Side-chain replacements in a nanobody modelled against a YtkA-like protein

The target was a YtkA-like domain-containing protein from Macrococcus.

Target sequence: MKKLFIIAASALMLTACGQETQQEGHEGHGTHSESKSVTPLTVDLKVPAKAKAGDSVKITATVKHGKTFVNEADEVMFEIIKDKDMKNSVKEKVKKAKDGVYTLEYTFKEKGNYNVISHVTAHNQHTMPNADIVVE

Starting nanobody, numbered sequentially rather than by an antibody scheme: QVQLVESGGGLVQAGGSLRLSCAASGSISSIKLMGWYRQAPGKERELVAAIVSGIDGTYYADSVKGRFTISRDNAKNTVYLQMNSLKPEDTAVYYCAAQLYFQSYNYWGQGTQVTVSS

The two are predicted to dock like this:
Amino acid sequence: MKKLFIIAASALMLTACGQETQQEGHEGHGTHSESKSVTPLTVDLKVPAKAKAGDSVKITATVKHGKTFVNEADEVMFEIIKDKDMKNSVKEKVKKAKDGVYTLEYTFKEKGNYNVISHVTAHNQHTMPNADIVVE
Amino acid sequence: QVQLVESGGGLVQAGGSLRLSCAASGSISSIKLMGWYRQAPGKERELVAAIVSGIDGTYYADSVKGRFTISRDNAKNTVYLQMNSLKPEDTAVYYCAAQLYFQSYNYWGQGTQVTVSS
């Protein structure tokens, strides 16, 4: 099993209002990534901000290596954490992509405040953007 | 708040070994990822190796695969980087980093110098 590095997780902060998951250009510290041998692995994680308990929710991670969609990531795993209960998280791997998009259909059975982490390993890199969802 | 203290750097001949340690304190139950970055003079800081809590996730730069091993001692809240077969290109300041759950920024240690002479 190959191990990869996390590039998007390294404080790629813009002075103004940097976003970790946006360009590097999207990240602006005078930049962290060398342009030469490290083409960044990026993940656009989309999670609805709200859902009803019992509804099926579509969660997607769009994976790129530079500008190229990644259909053959070594691993894409969604970790779902209810109410900050990190020890009892749900972990769901997704093996299939369409145009770089890895999709999980997930039913939140209980009300709560959830955090979703997309663990993406590809091209000897690892990144794990996260997003919150409130289930009512 | 997390504080990270690195140790174990030093001068070593090419082909030699060093073990770096990074002890974490503070809000350590919230740490999702700990890792090692390095920065050589005139270069950008780059990820070397990382370990993710709660899964068997370890990650390495291509340039160090097969030579470096990251491990964690949960009882001591300490992460180790075993560096074998060191090359002059490994010369850098090595920084420990931690990412917390629910956040996207890193906490950093002060750095420890590793110098590999020919």

Nothing here was measured in the laboratory; all structures and binding effects were computational predictions.

The first mutant, p.Tyr59Phe + p.Ser104Asn, was predicted to improve binding and became the reference, the design to beat. In CDR2, Phe59 still lay against target Thr121 and His126, although the hydrogen bond to His126 went with the hydroxyl. In CDR3, where serine had no steady partner, the longer Asn104 hydrogen-bonded to the backbone and side chain of target Asn130. The nanobody also shifted, and its Gly54 backbone bonded to target Lys91. Neither replacement could be credited alone.

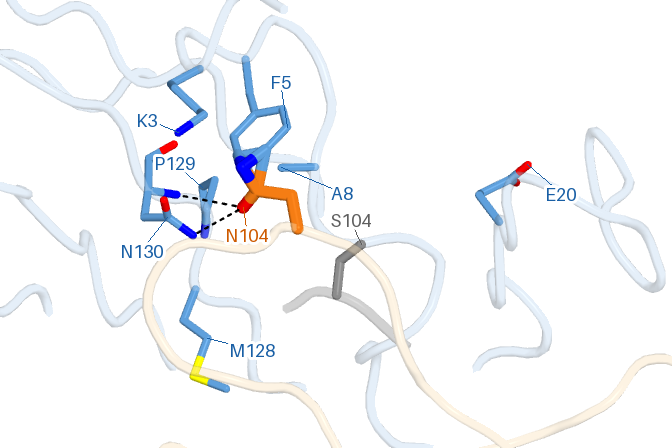
The p.Ser104Asn replacement near target Met128, Pro129 and Asn130, with the old side chain gray, the new one orange and target residues blue. Throughout, dashed lines are the polar contacts of just the one model drawn; only those that persist from model to model count as bonds in the text.

With p.Lys32Gln, in CDR1, predicted binding was essentially unchanged, so the reference stayed. Lysine had touched target Ile117 and Met128; the neutral glutamine kept only Met128. Binder Gly54 and Ile55 lost target Lys91, while framework Glu46 met target Val38. The positive charge at position 32 seemed dispensable.

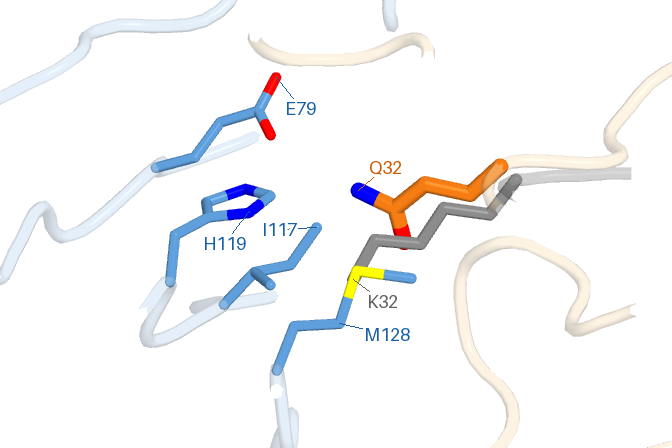
The p.Lys32Gln replacement beside target Ile117 and Met128.

The CDR3 replacement p.Tyr101Trp was predicted to impair binding and was dropped. Both rings rested on the hydrophobic patch of target Ile81, Met86 and Ile117, so the contacts did not explain the loss. The bulkier indole may have fitted less comfortably.

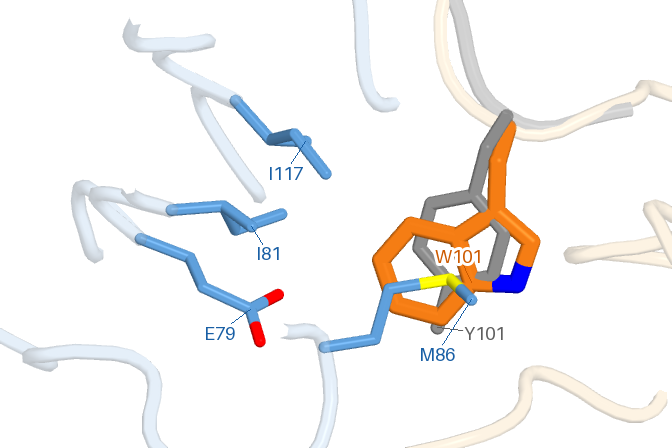
The p.Tyr101Trp replacement with target Ile81, Met86 and Ile117.

For p.Leu33Ala + p.Gly54Lys, the prediction was severely impaired binding, and the reference stood. No reliable bound arrangement emerged. Alanine shortened a CDR1 side chain that had leaned on target Met128, while lysine added bulk and positive charge where the CDR2 backbone had bonded to target Lys91. Either could have been responsible.

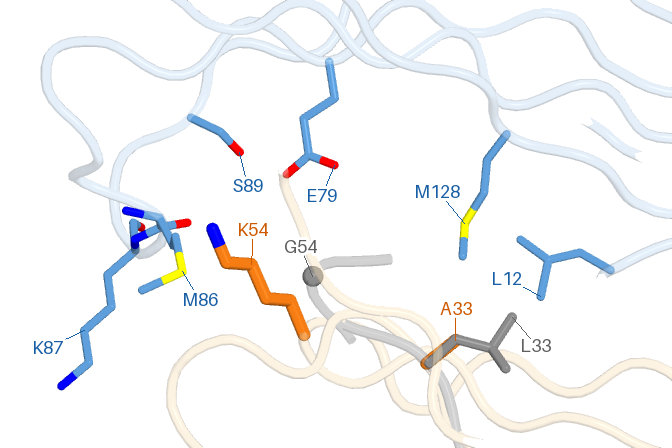
The p.Leu33Ala + p.Gly54Lys mutant laid onto the earlier design's pose, with target Glu79, Met86 and Met128.

Next, p.Phe102Trp was predicted to impair binding and was set aside. Like phenylalanine, this CDR3 tryptophan contacted target Ile81, Lys84, Met86 and Asn115, though the pose moved. The larger ring found no new partner, and the cause of the loss remained unclear.

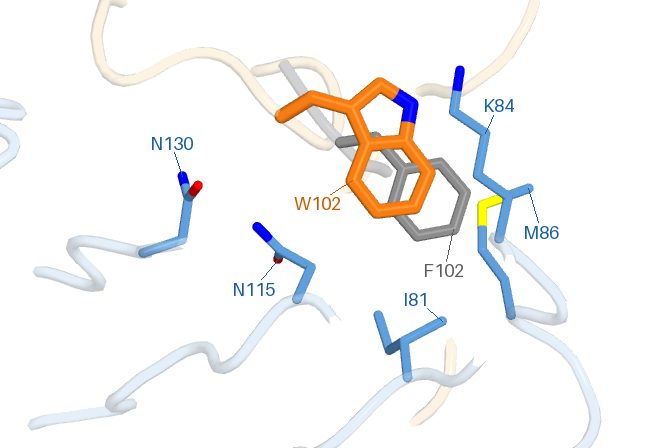
The p.Phe102Trp replacement among target Ile81, Lys84, Met86 and Asn115.

The mutant p.Ile55Pro + p.Tyr101Phe was predicted to impair binding greatly and went no further. Its position on the target could not be settled. Binder Ile55 had covered the strand residues Met77, Lys91 and His119 of the target; proline has less reach and constrains the backbone, so it may have distorted CDR2. Tyr101 lost its hydroxyl at the same time, however.

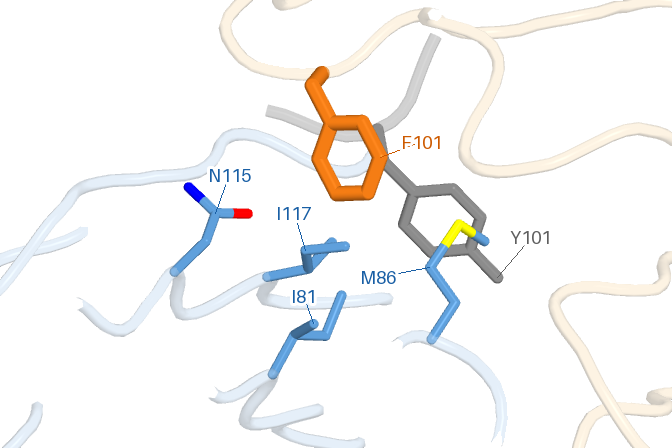
The p.Tyr101Phe replacement near target Ile81, Met86 and Ile117.

Another pair, p.Tyr101Val + p.Phe102Tyr, was discarded after a prediction of sharply impaired binding. There was no dependable complex to inspect. Valine probably covered too little of the target's Ile81, Met86 and Ile117 patch, and the new hydroxyl at 102 may have been awkward to bury, but these effects were not separated.

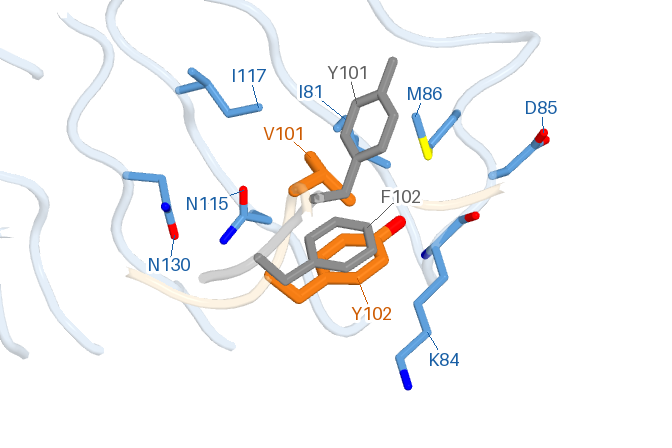
The p.Tyr101Val + p.Phe102Tyr replacements with target Ile81, Lys84, Met86 and Ile117.

On its own, p.Asn104Tyr was predicted to impair binding severely, leaving the reference in place. The model gave no trustworthy pose. Asparagine's compact amide can both donate and accept hydrogen bonds, and a large phenolic ring was presumably a poor substitute opposite target Asn130.

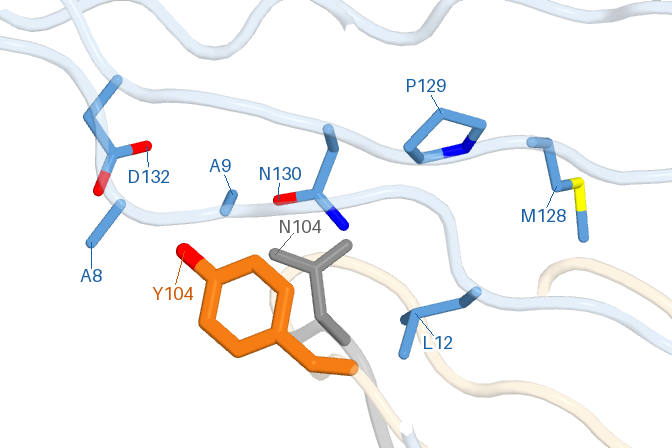
The p.Asn104Tyr replacement near target Met128, Pro129 and Asn130.

Predicted binding held roughly level with p.Ile55Leu, which was not adopted. Leucine met the same target residues as isoleucine, namely Met77, Lys91 and His119, suggesting that either branched hydrocarbon suited the site. As the nanobody shifted, Phe59 gained target Asn124 and Gly54 lost its bond to target Lys91.

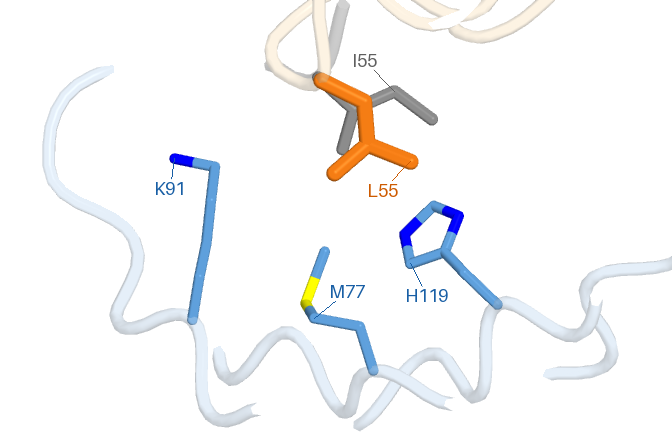
The p.Ile55Leu replacement against target Met77, Lys91 and His119.

The combination p.Lys32Arg + p.Tyr101Phe was predicted to impair binding and was not kept. Arg32 gave up target Ile117 but retained Met128, formed a salt bridge with Glu79 and hydrogen-bonded to His119. Phe101 kept the tyrosine's partners. The contacts thus offered no clear explanation, and added polar bonds did not guarantee a better prediction.

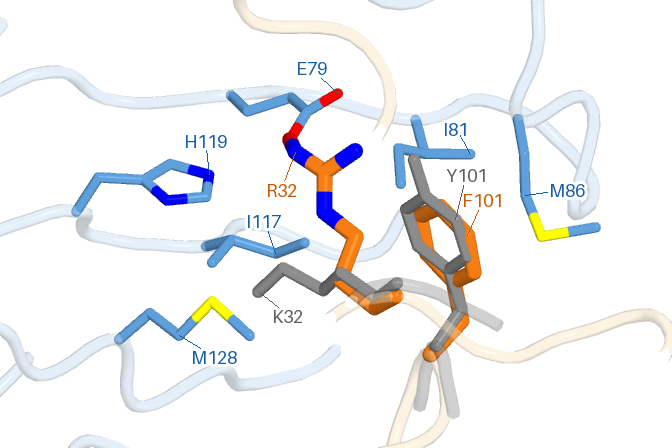
The p.Lys32Arg + p.Tyr101Phe replacements with target Glu79, Ile81, Met86, Ile117, His119 and Met128.

Then p.Asn104Leu was predicted to impair binding heavily, and it was abandoned. No convincing complex formed in the model. Leucine is close to asparagine in size, but its side chain cannot hydrogen-bond to target Asn130, which suggested that the amide chemistry mattered.

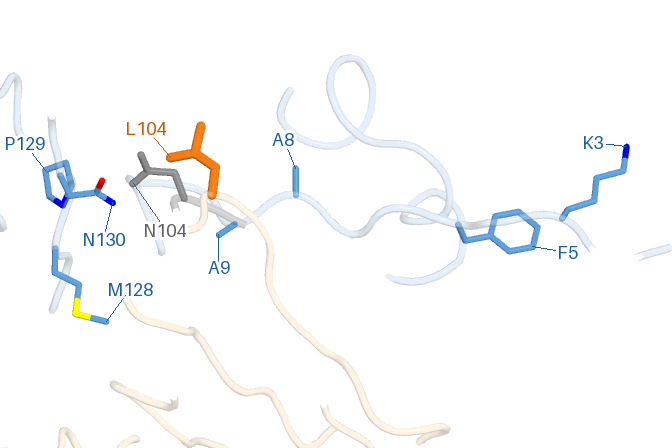
The p.Asn104Leu replacement near target Met128, Pro129 and Asn130.

The single replacement p.Gly54Asn was also predicted to impair binding greatly, so glycine stayed. The mutant could not be placed with confidence. Glycine, whose backbone had bonded to target Lys91, allows tight turns and close approach; both mutants with a side chain here fared badly, perhaps for lack of room or flexibility.

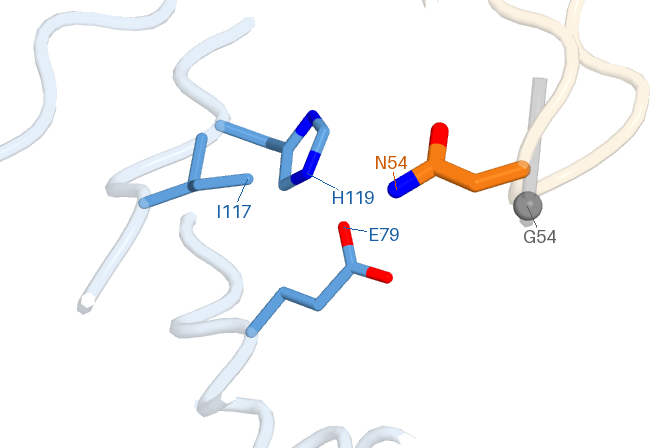
The p.Gly54Asn mutant laid onto the earlier design's pose, with target Glu79, Ile117 and His119.

The pair p.Ser30Leu + p.Val52Ile was predicted to improve binding and became the new reference. In CDR1, serine had only grazed target Met86, whereas leucine packed against it. In CDR2, valine had scarcely reached target His119, His126 and Met128, whereas isoleucine settled against the latter two. Binder Lys32 also bonded to the backbone of target Met128, while Ile55 left target Lys91. Fuller hydrophobic contact plausibly helped, though each replacement's share was unknown.

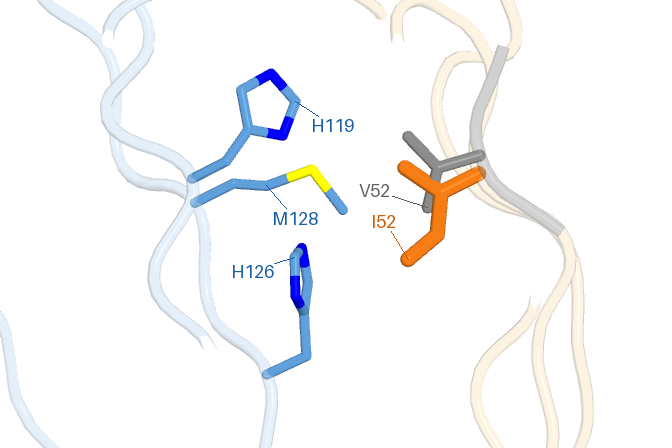
The p.Val52Ile replacement beside target His119, His126 and Met128.

Against this reference, p.Ile52Thr + p.Asn104Leu was predicted to impair binding drastically and was rejected. The bound arrangement was again uncertain. Threonine put a smaller, polar group where isoleucine had met target His126 and Met128, but leucine at 104 had already been damaging alone, so little could be concluded about position 52.

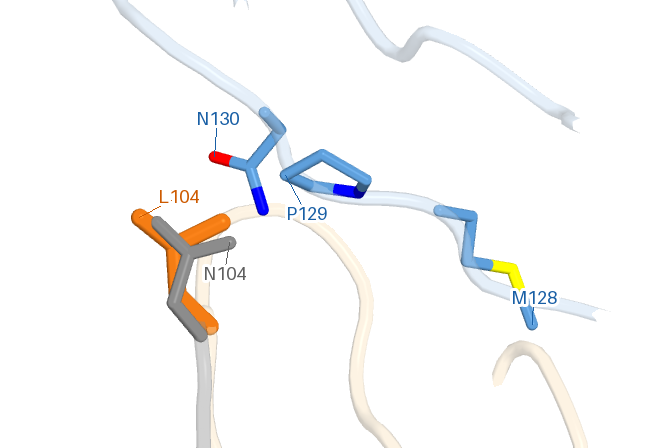
The p.Asn104Leu replacement, with the mutant laid onto the earlier design's pose, near target Met128, Pro129 and Asn130.

Tried in this newer background, p.Asn104Tyr was predicted to impair binding, though less severely than before, and asparagine was retained. Tyrosine packed against target Asn130 and bonded to its backbone, but lost the bond to its side chain. Binder Lys32 lost its hydrogen bond to target Met128, Ile52 left that methionine, and Ile55 left target His119. Accommodating the ring may have loosened the wider interface.

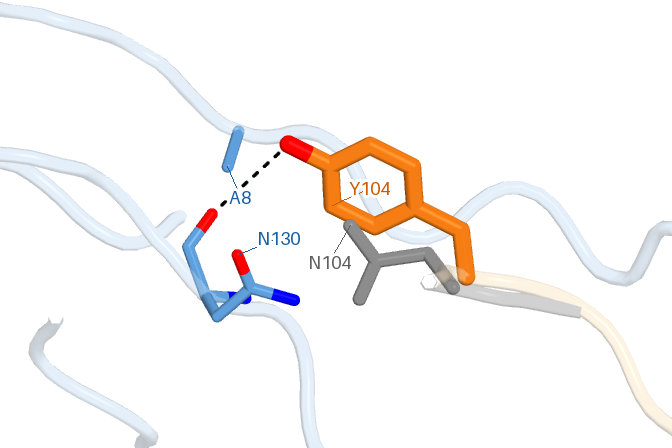
The p.Asn104Tyr replacement near target Asn130, with the old binder laid onto the new pose.

For p.Gly57Lys + p.Phe59Tyr, both in CDR2, little change in binding was predicted, and the reference remained. Where glycine had no lasting contact, lysine formed a salt bridge with target Glu75 but came close to the positive target Lys93. Position 59 moved from target Asn124 and Gln125 to Thr121 and His126, its tyrosine also bonding to Glu75, and binder Ile55 regained target Lys91. Repulsion may have offset the new attractions.

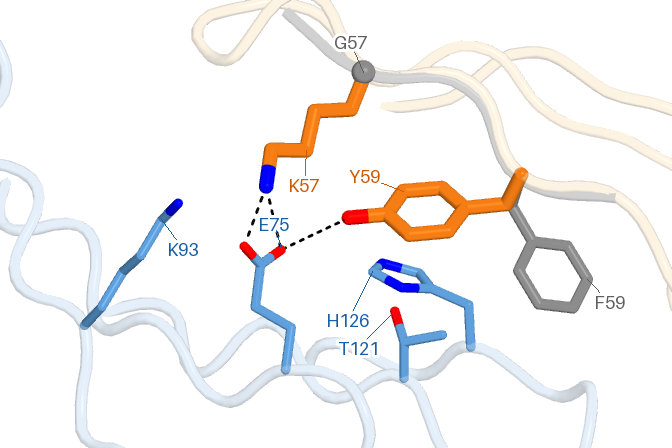
The p.Gly57Lys + p.Phe59Tyr replacements with target Glu75, Lys93, Thr121 and His126, the old binder laid onto the new pose.

The replacement p.Lys32Asn was predicted to improve binding greatly and was carried forward. Asparagine still touched target Met128 but lacked lysine's bond to that backbone, and binder Ile52 lost contact with the methionine. In the shifted pose, binder Asp56 formed a salt bridge with target Lys91, and the backbone of framework Asp62 bonded to target Asn124. Since glutamine had made little difference in the earlier background, the gain perhaps came from a shorter side chain letting the nanobody resettle, rather than from charge removal alone.

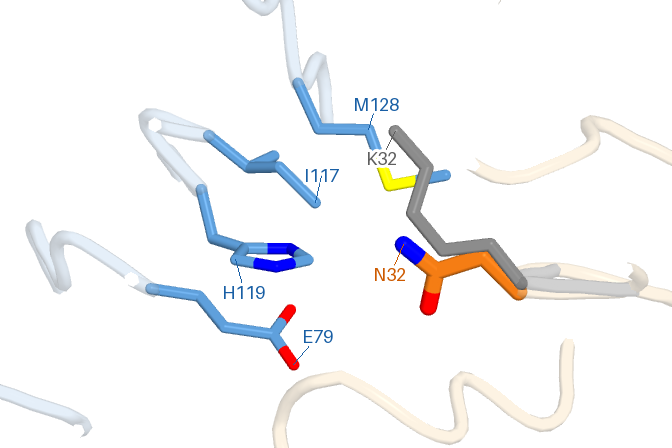
The p.Lys32Asn replacement near target Glu79, Ile117, His119 and Met128, with the old binder laid onto the new pose.

That mutant, p.Ser30Leu + p.Lys32Asn + p.Val52Ile + p.Tyr59Phe + p.Ser104Asn relative to the start, was the best overall, with a confidently modelled interface and greatly improved predicted binding.

Final nanobody: QVQLVESGGGLVQAGGSLRLSCAASGSISLINLMGWYRQAPGKERELVAAIISGIDGTFYADSVKGRFTISRDNAKNTVYLQMNSLKPEDTAVYYCAAQLYFQNYNYWGQGTQVTVSS

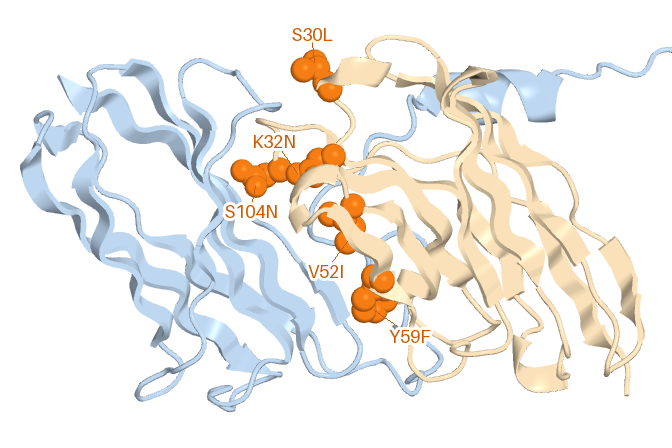
The whole final complex, with the target pale blue, the binder pale orange and side chains that differ from the start as orange spheres.

The predictions favored hydrophobic coverage of the target's strands and adjoining loops, combined with well-placed polar groups. On the binder, that meant Tyr101 and Phe102 over target Ile81 and Met86, Leu30 beside Met86, Leu33 on Met128, Ile52 on His126, isoleucine or leucine at 55 against Met77 and His119, and an aromatic ring at 59 near Thr121 and His126. They also favored a short, neutral Asn32 by target Met128, Gly54 and Asp56 facing Lys91, and the Asn104 amide paired with Asn130.

They disfavored tryptophan at 101 or 102, leucine or tyrosine at 104, and the side chains tried at 54. Ala33, Thr52, Pro55, Val101 and Tyr102 remained suspect, having appeared only in paired replacements. Mutants that reached for target Glu75 or Glu79 with a new positive side chain brought no predicted gain.